# Nanobody variants against a bacterial enamine/imine deaminase

A helix leucine lies at the heart of this site on a bacterial enamine/imine deaminase, surrounded by small alanines, with charged strand residues and the C-terminal tail nearby. The structures and binding outcomes here are all predictions, with no experimental measurements behind them.

Target sequence: MRIERHEVGARMSRAVIHNDTIYLCGQVAEDRKADITDQTETMLAKVDALLEAAGSDRHHLLSATLYLKDMTLFEAMNRVWDAWVPEGKAPARACVEARMASPELLVEISVVAALPATSS

Starting nanobody: EVQVVESGGGLVQPGGSLRLSCAASGFTFDSLFTRMAWYRQAPGNQHERVAIIYGTGRIEYPDSVKGRFTISRDNAKNTGYLQMNSLKSEDTAVYYCARIELDQETYKVIFYWGQGTQVTVSS

The two are predicted to dock like this:
């Protein structure tokens, strides 16, 4: 199967597609000075926008790795996450503490999703 | 300036075929974040999407036209197409080509419409 790379920069591709699977580059919040709730909401809105542009959506998540600046943010992040994930469609998820590239970033996500087949 | 121009409409008998063209300028069809779609609007109705090709190359059709309509693009000519076969009177509408972009800064969807081309299916 051919590997498709989209928006290829020197260090990363914004998306990679292989075997009807899309791998997104890491996503972070729109406003890096906002609280964890807002950072999680805008981060997940970016995930929605990217998946939709590729013809997928949050019903086709396969894997998600969440990086938190501090695990004390876990409950507040999860309140947003739990409302965002479709019932019965949660991805394989990991959530870990990590130092991110900017000290103001509270959360980052790495997403893998399926590309749905066209209607039968 | 981003512009989209449709052509190829006309009058055709039921069962006939038409091929619509969508000439684009100011952008290309080769970005993951850029989709091309065909919409139609009959008087009194909302716009109905009849075909879409995503930046990934994936294609979708609603049941009303699946098997009869085929969307394609020619990236070298920066042109999209809609092949319409087995046309029915219900297909009568103004057909619009839409360039659909995801704004990288705001993550909002931006539509660029052409002026439309009339398709009339009548005996």
């Amino acid at each position: 199967m051919r590997i498709e790379r989209h928006e290829v920069g020197a260090r990363m591709s914004r998306a990679v597609i292989h075997n009807d699977t899309i791998y997104l580059c890491g996503q972070v919040a729109e406003d890096r000075k906002a609280d964890i709730t807002d950072q999680t909401e805008t981060m997940l809105a970016k995930v929605d926008a990217l998946l939709e542009a590729a013809g997928s959506d949050r019903h086709h998540l396969l894997s998600a790795t969440l990086y938190l600046k501090d695990m004390t943010l876990f409950e507040a992040m999860n309140r947003v996450w739990d409302a965002w994930v479709p019932e019965g469609k949660a991805p394989a998820r990991a959530c870990v503490e990590a130092r991110m590239a900017s000290p103001e970033l509270l959360v980052e996500i790495s997403v893998v999703a399926a590309l749905p087949a066209t209607s039968s | 300036e981003v512009q989209v121009v449709e052509s190829g409409g006309g009058l055709v008998q039921p069962g006939g075929s038409l091929r619509l063209s969508c000439a684009a300028s100011g952008f290309t069809f080769d970005s993951l974040f850029t989709r091309m779609a065909w919409y139609r609007q009959a008087p009194g109705n909302q716009h109905e999407r009849v075909a879409i090709i995503y930046g990934t190359g994936r294609i979708e059709y609603p049941d009303s036209v699946k098997g009869r309509f085929t969307i394609s693009r020619d990236n070298a000519k920066n042109t999209g197409y809609l092949q319409m076969n087995s046309l029915k009177s219900e297909d009568t509408a103004v057909y619009y080509c839409a360039r659909i972009e995801l704004d990288q800064e705001t993550y909002k969807v931006i539509f660029y419409w052409g002026q439309g081309t009339q398709v009339t299916v009548s005996s």

Numbering is sequential along each chain and follows no antibody scheme. At the start, the binder's CDR1 spans the target's helix and strands, CDR2 covers the end of the helix and the tail, and CDR3 lies near target Leu50 and Arg14. Each design is made from, and compared with, the best so far, called the reference.

## 1. Y107H

Binder Tyr107, in CDR3, lies against the target helix at Lys46, Ala49 and Leu50. With histidine in its place, predicted binding is reduced. The variant cannot be placed reliably on the target, but a smaller, more polar ring plausibly covers this largely nonpolar surface less well.

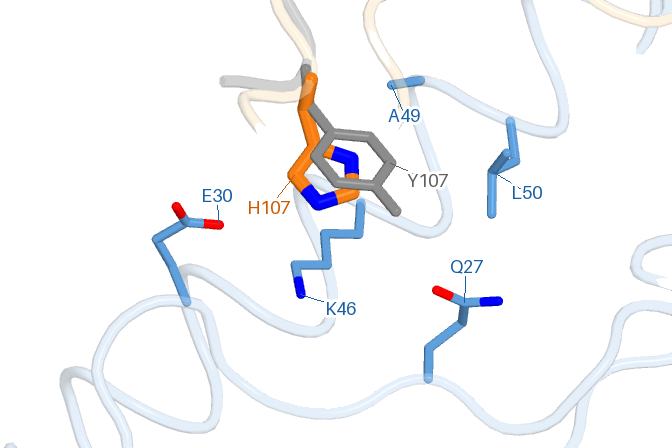
Y107H laid onto the reference pose near target Lys46, Ala49 and Leu50, with the old side chain gray, the new one orange and target residues blue. Each close-up shows one of several predicted models, with close polar atoms joined by dashes; the description keeps to bonds found in a majority of the models.

## 2. T56V

In CDR2, binder Thr56 touches target Ile17 and Ala54 and hydrogen-bonds to the Ala54 backbone. The valine variant is predicted to bind worse, and its position on the target is uncertain. Valine has threonine's shape without the hydroxyl, though there are no modelled contacts to show whether that is the cause.

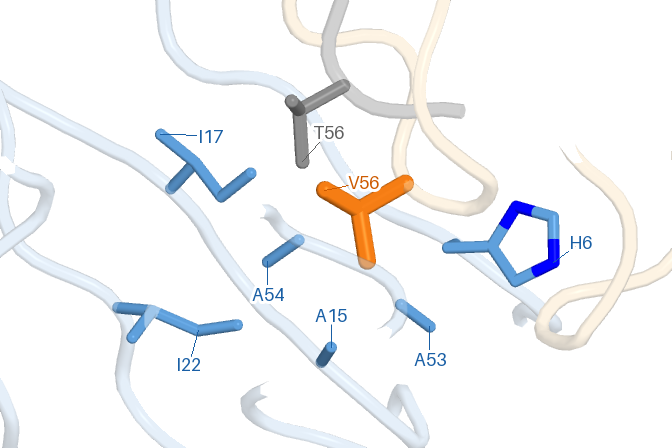
T56V beside target Ile17, Ala53 and Ala54.

## 3. F33E

Glutamate replaces binder Phe33, a CDR1 residue that rests on target Glu7, Arg14 and Leu50. Predicted affinity falls, and no dependable complex emerges. A carboxylate probably suits neither the nonpolar Leu50 nor the like-charged Glu7.

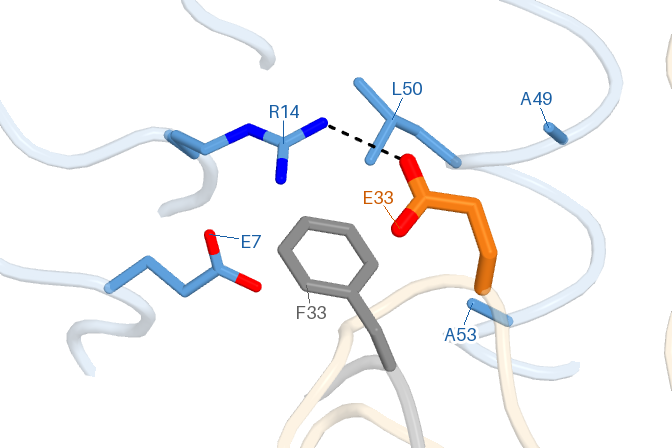
F33E among target Glu7, Arg14 and Leu50.

## 4. Q104F

Binder Gln104, in CDR3, hydrogen-bonds to target Arg14. With phenylalanine here, predicted binding is improved, and this design becomes the reference.

The ring lies against target Glu7, Arg14 and Leu50. Covering the leucine and the carbon stems of the charged residues is likely worth more than the lost hydrogen bond. Elsewhere, binder Leu32 gains a backbone hydrogen bond to target His6 and contact with Ile17. Binder Phe33 leaves target Arg14, and binder Arg58 loses its hydrogen bond to target Pro116.

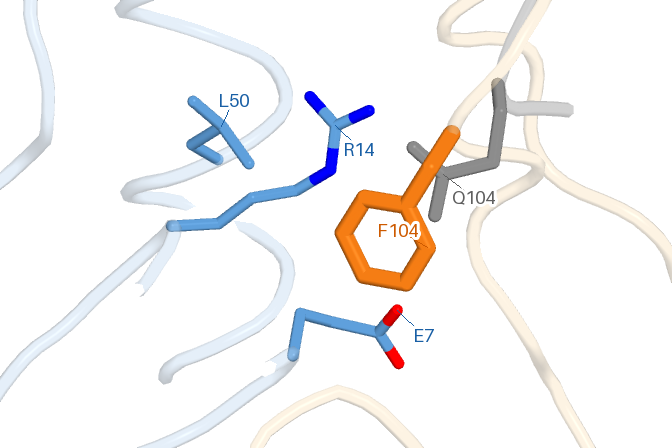
Q104F with target Glu7, Arg14 and Leu50.

## 5. T56I

Binder Thr56 now touches target Ala54 and Leu115, still bonding to the Ala54 backbone. Isoleucine leaves predicted binding essentially unchanged, so the reference keeps threonine.

Ile56 meets target Gly55 and Leu115, while other contacts shift, including a new backbone hydrogen bond from binder Phe104 to target Arg14. The threonine's hydrogen bond appears replaceable in this setting.

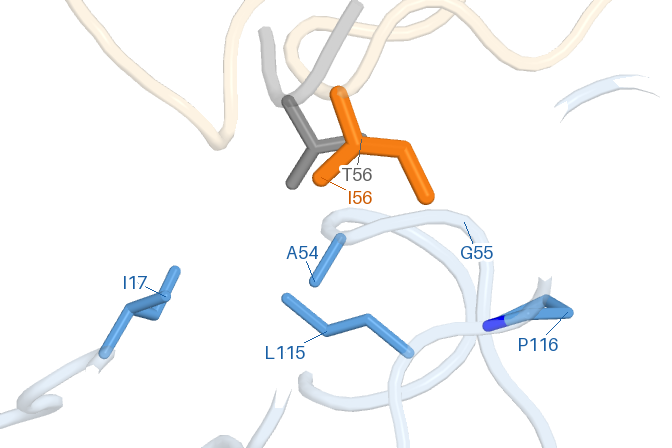
T56I near target Ala54, Gly55 and Leu115.

## 6. F33N/Y54V/R58Y/I59N

Binder Phe33 contacts target Glu7, Ala15, Leu50 and Ala53, and binder Tyr54 covers target Ala53, Ala54 and Gly55. Binder Arg58 bonds to the target's Gly55 backbone and lies along Pro116 and Thr118, while binder Ile59 grazes target Ser119.

This design is a much poorer predicted binder, with no trustworthy placement. Taking two aromatic rings off the helix is a likely cause, but the edits cannot be separated.

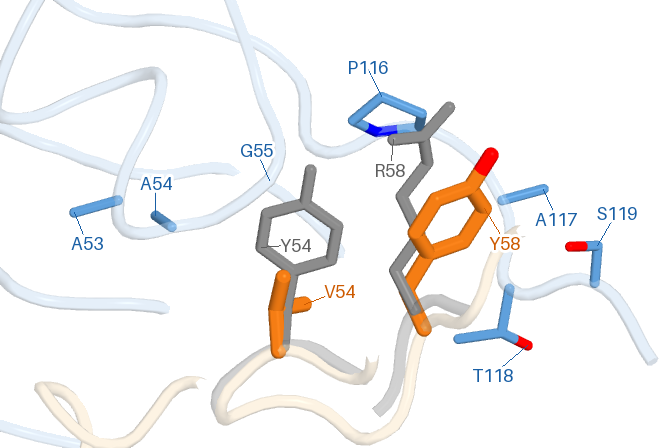
R58Y and Y54V laid onto the reference pose near target Ala53, Gly55, Pro116 and Thr118.

## 7. Y54L/G57Q

Binder Tyr54 sits over the end of the target helix, from Ala53 to Gly55, whereas binder Gly57 makes no lasting contact. Predicted affinity falls sharply, and the binding geometry is unresolved. Leucine may fit this shallow surface less well than a flat ring, or replacing glycine may disturb the CDR2 turn.

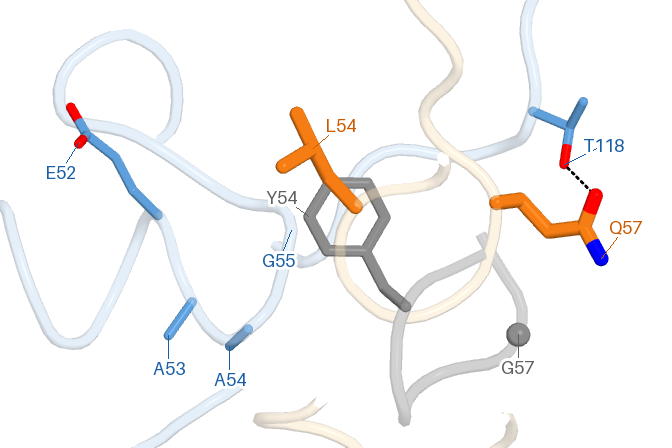
Y54L and G57Q by target Ala53, Ala54, Gly55 and Thr118.

## 8. D30G/R35T/R58E/Y107L

In CDR1, binder Asp30 brushes target His6, and binder Arg35 touches target Ala53. Binder Arg58 bridges target Gly55 and the tail. Binder Tyr107 covers its helix patch and hydrogen-bonds to target Gln27.

Predicted binding is greatly reduced, and no reliable complex is obtained. All three binding loops change together, so the loss cannot be assigned to one edit.

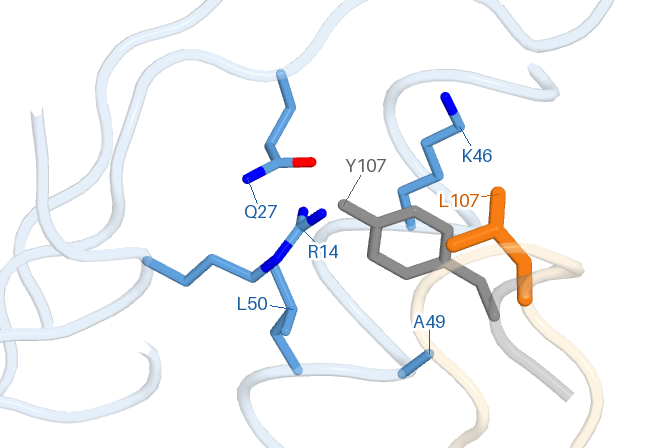
Y107L laid onto the reference pose near target Gln27, Lys46, Ala49 and Leu50.

## 9. F33W/G57R/R58K/Y61R

Binder Phe33 sits among target Glu7, Ala15, Leu50 and Ala53. In the binder's CDR2, Gly57 has no regular partner, Arg58 meets target Gly55, Pro116 and Thr118, and Tyr61 skims target Ser120. Predicted affinity rises, and all four edits enter the reference.

Trp33 keeps the phenylalanine's contacts, extends to target His6, Arg14 and Ala54, and hydrogen-bonds to the Leu50 backbone. Lys58 retains the bond to target Gly55, Arg57 and Arg61 only brush the tail, and binder Leu32 loses its bond to target His6. The larger indole, with its NH donor, is a plausible contributor, although this design does not isolate it.

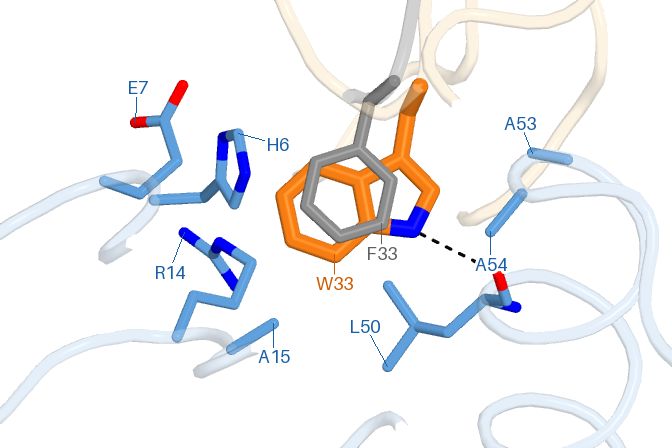
F33W amid target His6, Arg14, Leu50 and Ala54.

## 10. W33F/T56V

Binder Trp33 spans the target's strands and helix, bonding to the Leu50 backbone. Binder Thr56 bonds to the target's Ala54 backbone and touches Ala54 and Leu115. The edited design is predicted to bind much worse.

Both hydrogen bonds disappear. Phe33 no longer reaches target His6, Arg14 or Ala54, and Val56 touches only target Leu115. Loosening neighbouring holds on the helix together may explain the drop.

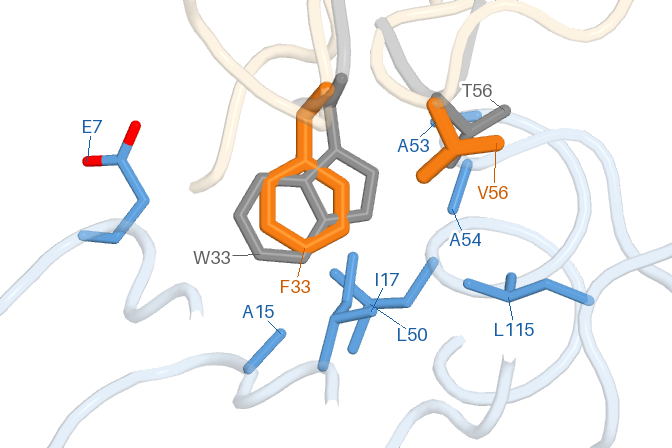
W33F and T56V with target Leu50, Ala53, Ala54 and Leu115.

## 11. W33F/T56V/I59T/R61Y

Binder Trp33 and Thr56 both bond to the target helix. The backbone of binder Ile59 bonds to target Ser119, and binder Arg61 lightly meets target Ser120. Predicted binding is reduced.

Phe33 and Val56 make the same contacts as in design 10. Thr59 grazes the tail, Tyr61 has no stable contact, and binder Tyr54 loses target Ala53. These contacts do not explain why the penalty is milder than in design 10.

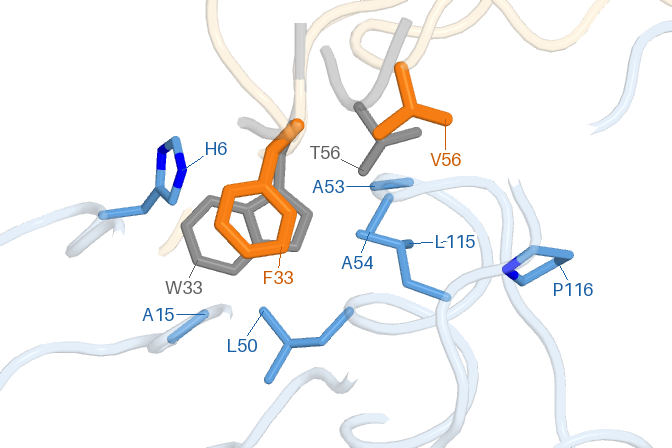
W33F and T56V near target Ala15, Leu50, Ala54 and Leu115.

## 12. K58R/V109N

Binder Lys58 bonds to the target's Gly55 backbone and touches Gly55 and Pro116. Binder Val109, in CDR3, has no persistent target contact. The result is a better predicted binder, and both edits are carried forward.

Arg58 rests only on target Pro116, Asn109 stays off the interface, and binder Thr56 keeps its bond to target Ala54 but loses the close packing there. Nothing in these contacts accounts for the gain, and either edit could be responsible.

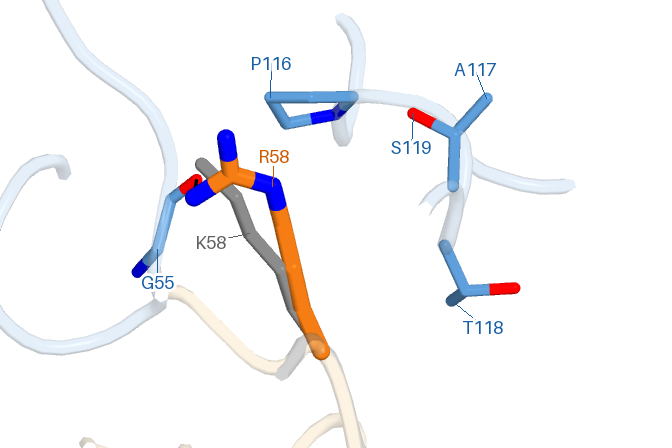
K58R beside target Gly55, Pro116 and Thr118.

## 13. D30S/W33F/T56G/R57G

Binder Asp30 and Arg57 have no consistent partners in the reference, while binder Trp33 and Thr56 bond to the target backbone at Leu50 and Ala54, respectively. Predicted binding is about unchanged, and the reference stays.

Both bonds are lost, but Phe33 reaches target Ala54, and the glycines brush target Thr118. Binder Leu32 gains a backbone bond to target His6 and contact with Ile22, and binder Arg58 reaches target Thr118. A more flexible CDR2 may permit compensating contacts, so tryptophan does not seem essential in every setting.

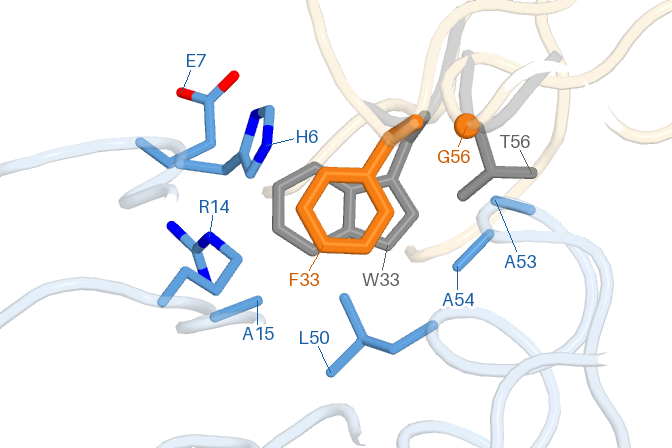
W33F and T56G with target His6, Leu50, Ala53 and Ala54.

## 14. W33I

Binder Trp33 fills the space between target His6, Glu7, Arg14 and Ala15 on one side and Leu50, Ala53 and Ala54 on the other. With isoleucine, predicted affinity falls.

Ile33 reaches only target His6 and Ala53, and binder Leu32 shifts from target His6 and Ala54 toward Glu4. A short, branched side chain seems unable to span this space as an aromatic ring does.

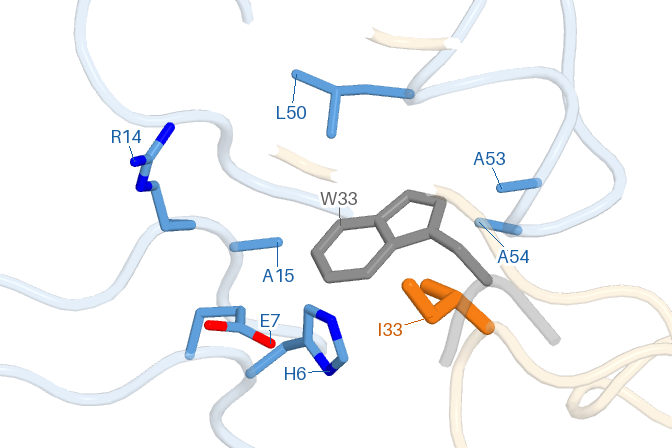
W33I among target His6, Arg14, Leu50 and Ala53.

## 15. Y54I/R61L/F104Y/Y107H

Binder Tyr54 covers target Ala53 to Gly55, and binder Arg61 skims target Ser120. Binder Phe104 meets target Glu7, Arg14 and Leu50, while binder Tyr107 bonds to Arg14 and lies along the helix.

Predicted binding is strongly reduced, and the variant has no credible placement. Y107H is unfavourable alone in design 1 and probably contributes, but the share of the other edits is unknown.

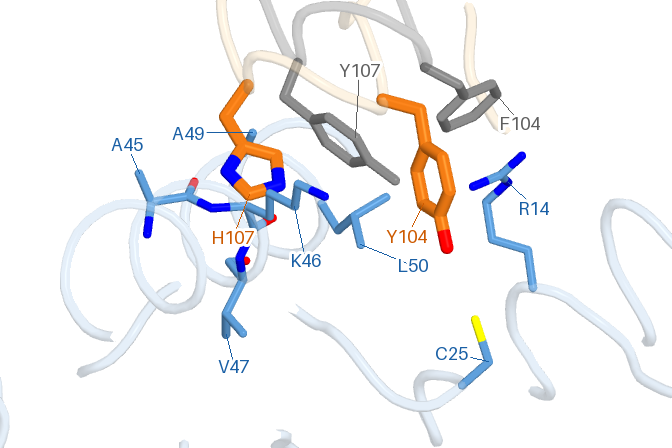
F104Y and Y107H laid onto the reference pose near target Arg14, Lys46, Ala49 and Leu50.

## 16. L32Q/F104H

Binder Leu32 nestles against target His6, Ile17 and Ala54, and binder Phe104 against target Glu7, Arg14 and Leu50. The design with these two polar replacements is a far poorer predicted binder.

Gln32 hydrogen-bonds to target His6 and His104 to target Glu7, but each loses its other partners. Binder Trp33 also loses its bond to target Leu50. The new polar bonds apparently fail to repay the lost nonpolar burial.

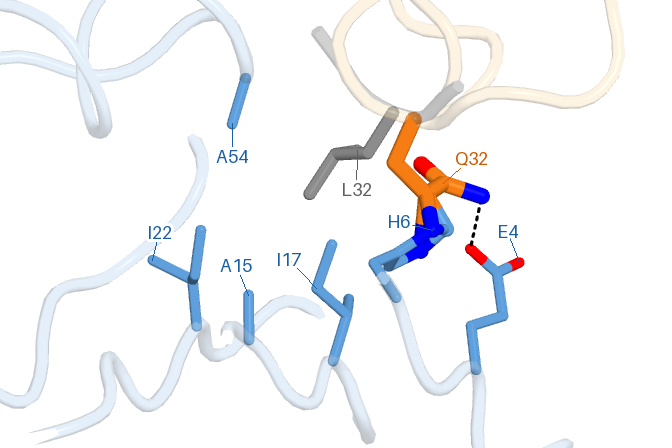
L32Q near target His6, Ile17 and Ala54.

## 17. Y107E

Binder Tyr107 bonds to target Arg14 and covers Lys46, Ala49 and Leu50. With glutamate there, predicted affinity falls steeply.

Glu107 still touches target Lys46 and Ala49, but loses Leu50 and the Arg14 bond and sits close to target Glu30. Charge repulsion and poorer coverage of the leucine probably both matter, despite the positive residues nearby.

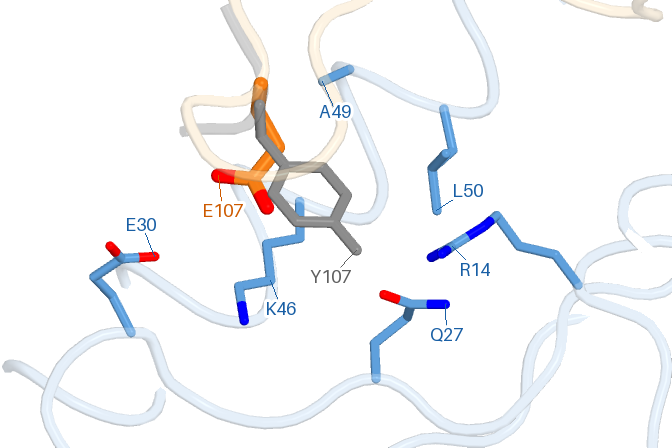
Y107E with target Arg14, Glu30, Lys46 and Leu50.

## 18. Y54V/R58K/F104I/Y107I

Binder Tyr54 lies over the end of the target helix, and binder Arg58 over target Pro116. Binder Phe104 and Tyr107 both meet target Arg14 and Leu50. This design is predicted to bind far worse, and its contacts cannot be assigned reliably. Three rings become branched aliphatic groups, which suggests that hydrophobicity alone is insufficient, although no edit is isolated.

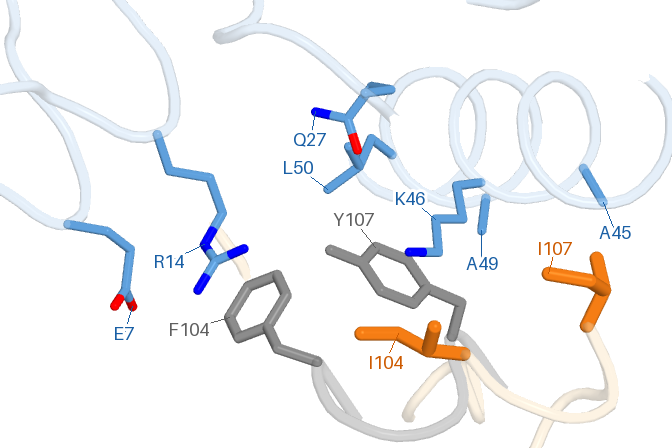
Y107I and F104I laid onto the reference pose near target Glu7, Arg14, Lys46 and Leu50.

## What the predictions favor

Design 12 is the best overall, differing from the start by F33W/G57R/Y61R/Q104F/V109N. It is predicted to bind far better than the start, with moderate confidence in the modelled interface.

Final nanobody: EVQVVESGGGLVQPGGSLRLSCAASGFTFDSLWTRMAWYRQAPGNQHERVAIIYGTRRIERPDSVKGRFTISRDNAKNTGYLQMNSLKSEDTAVYYCARIELDFETYKNIFYWGQGTQVTVSS

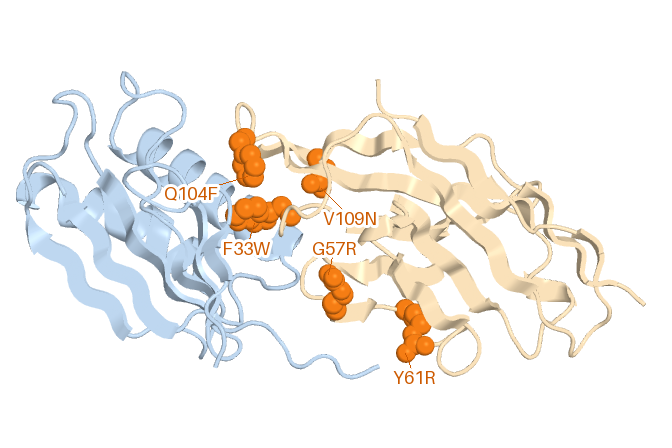
The whole final complex, with the target pale blue, the binder pale orange and side chains that differ from the start as orange spheres.

The predictions favor aromatic rings around target Leu50. At binder position 33, tryptophan links helix and strands, though phenylalanine can serve alongside other edits. Binder Phe104 covers target Leu50 and Arg14, and binder Tyr107 follows the helix while offering a hydrogen bond.

Around this core, the best design keeps nonpolar binder Leu32 by target Ile17 and flat binder Tyr54 over the helix end. Binder Arg35 and Leu102 also touch the helix, and binder Arg58 touches target Pro116, though none of these five is tested alone. Binder position 56 follows no simple rule: threonine works, isoleucine is tolerated, as is glycine with other edits, and the designs containing valine fare worse.

The changes to avoid are glutamate at binder positions 33 and 107, smaller or branched replacements for the interface rings, and polar edits that gain a hydrogen bond by uncovering the target's nonpolar surface.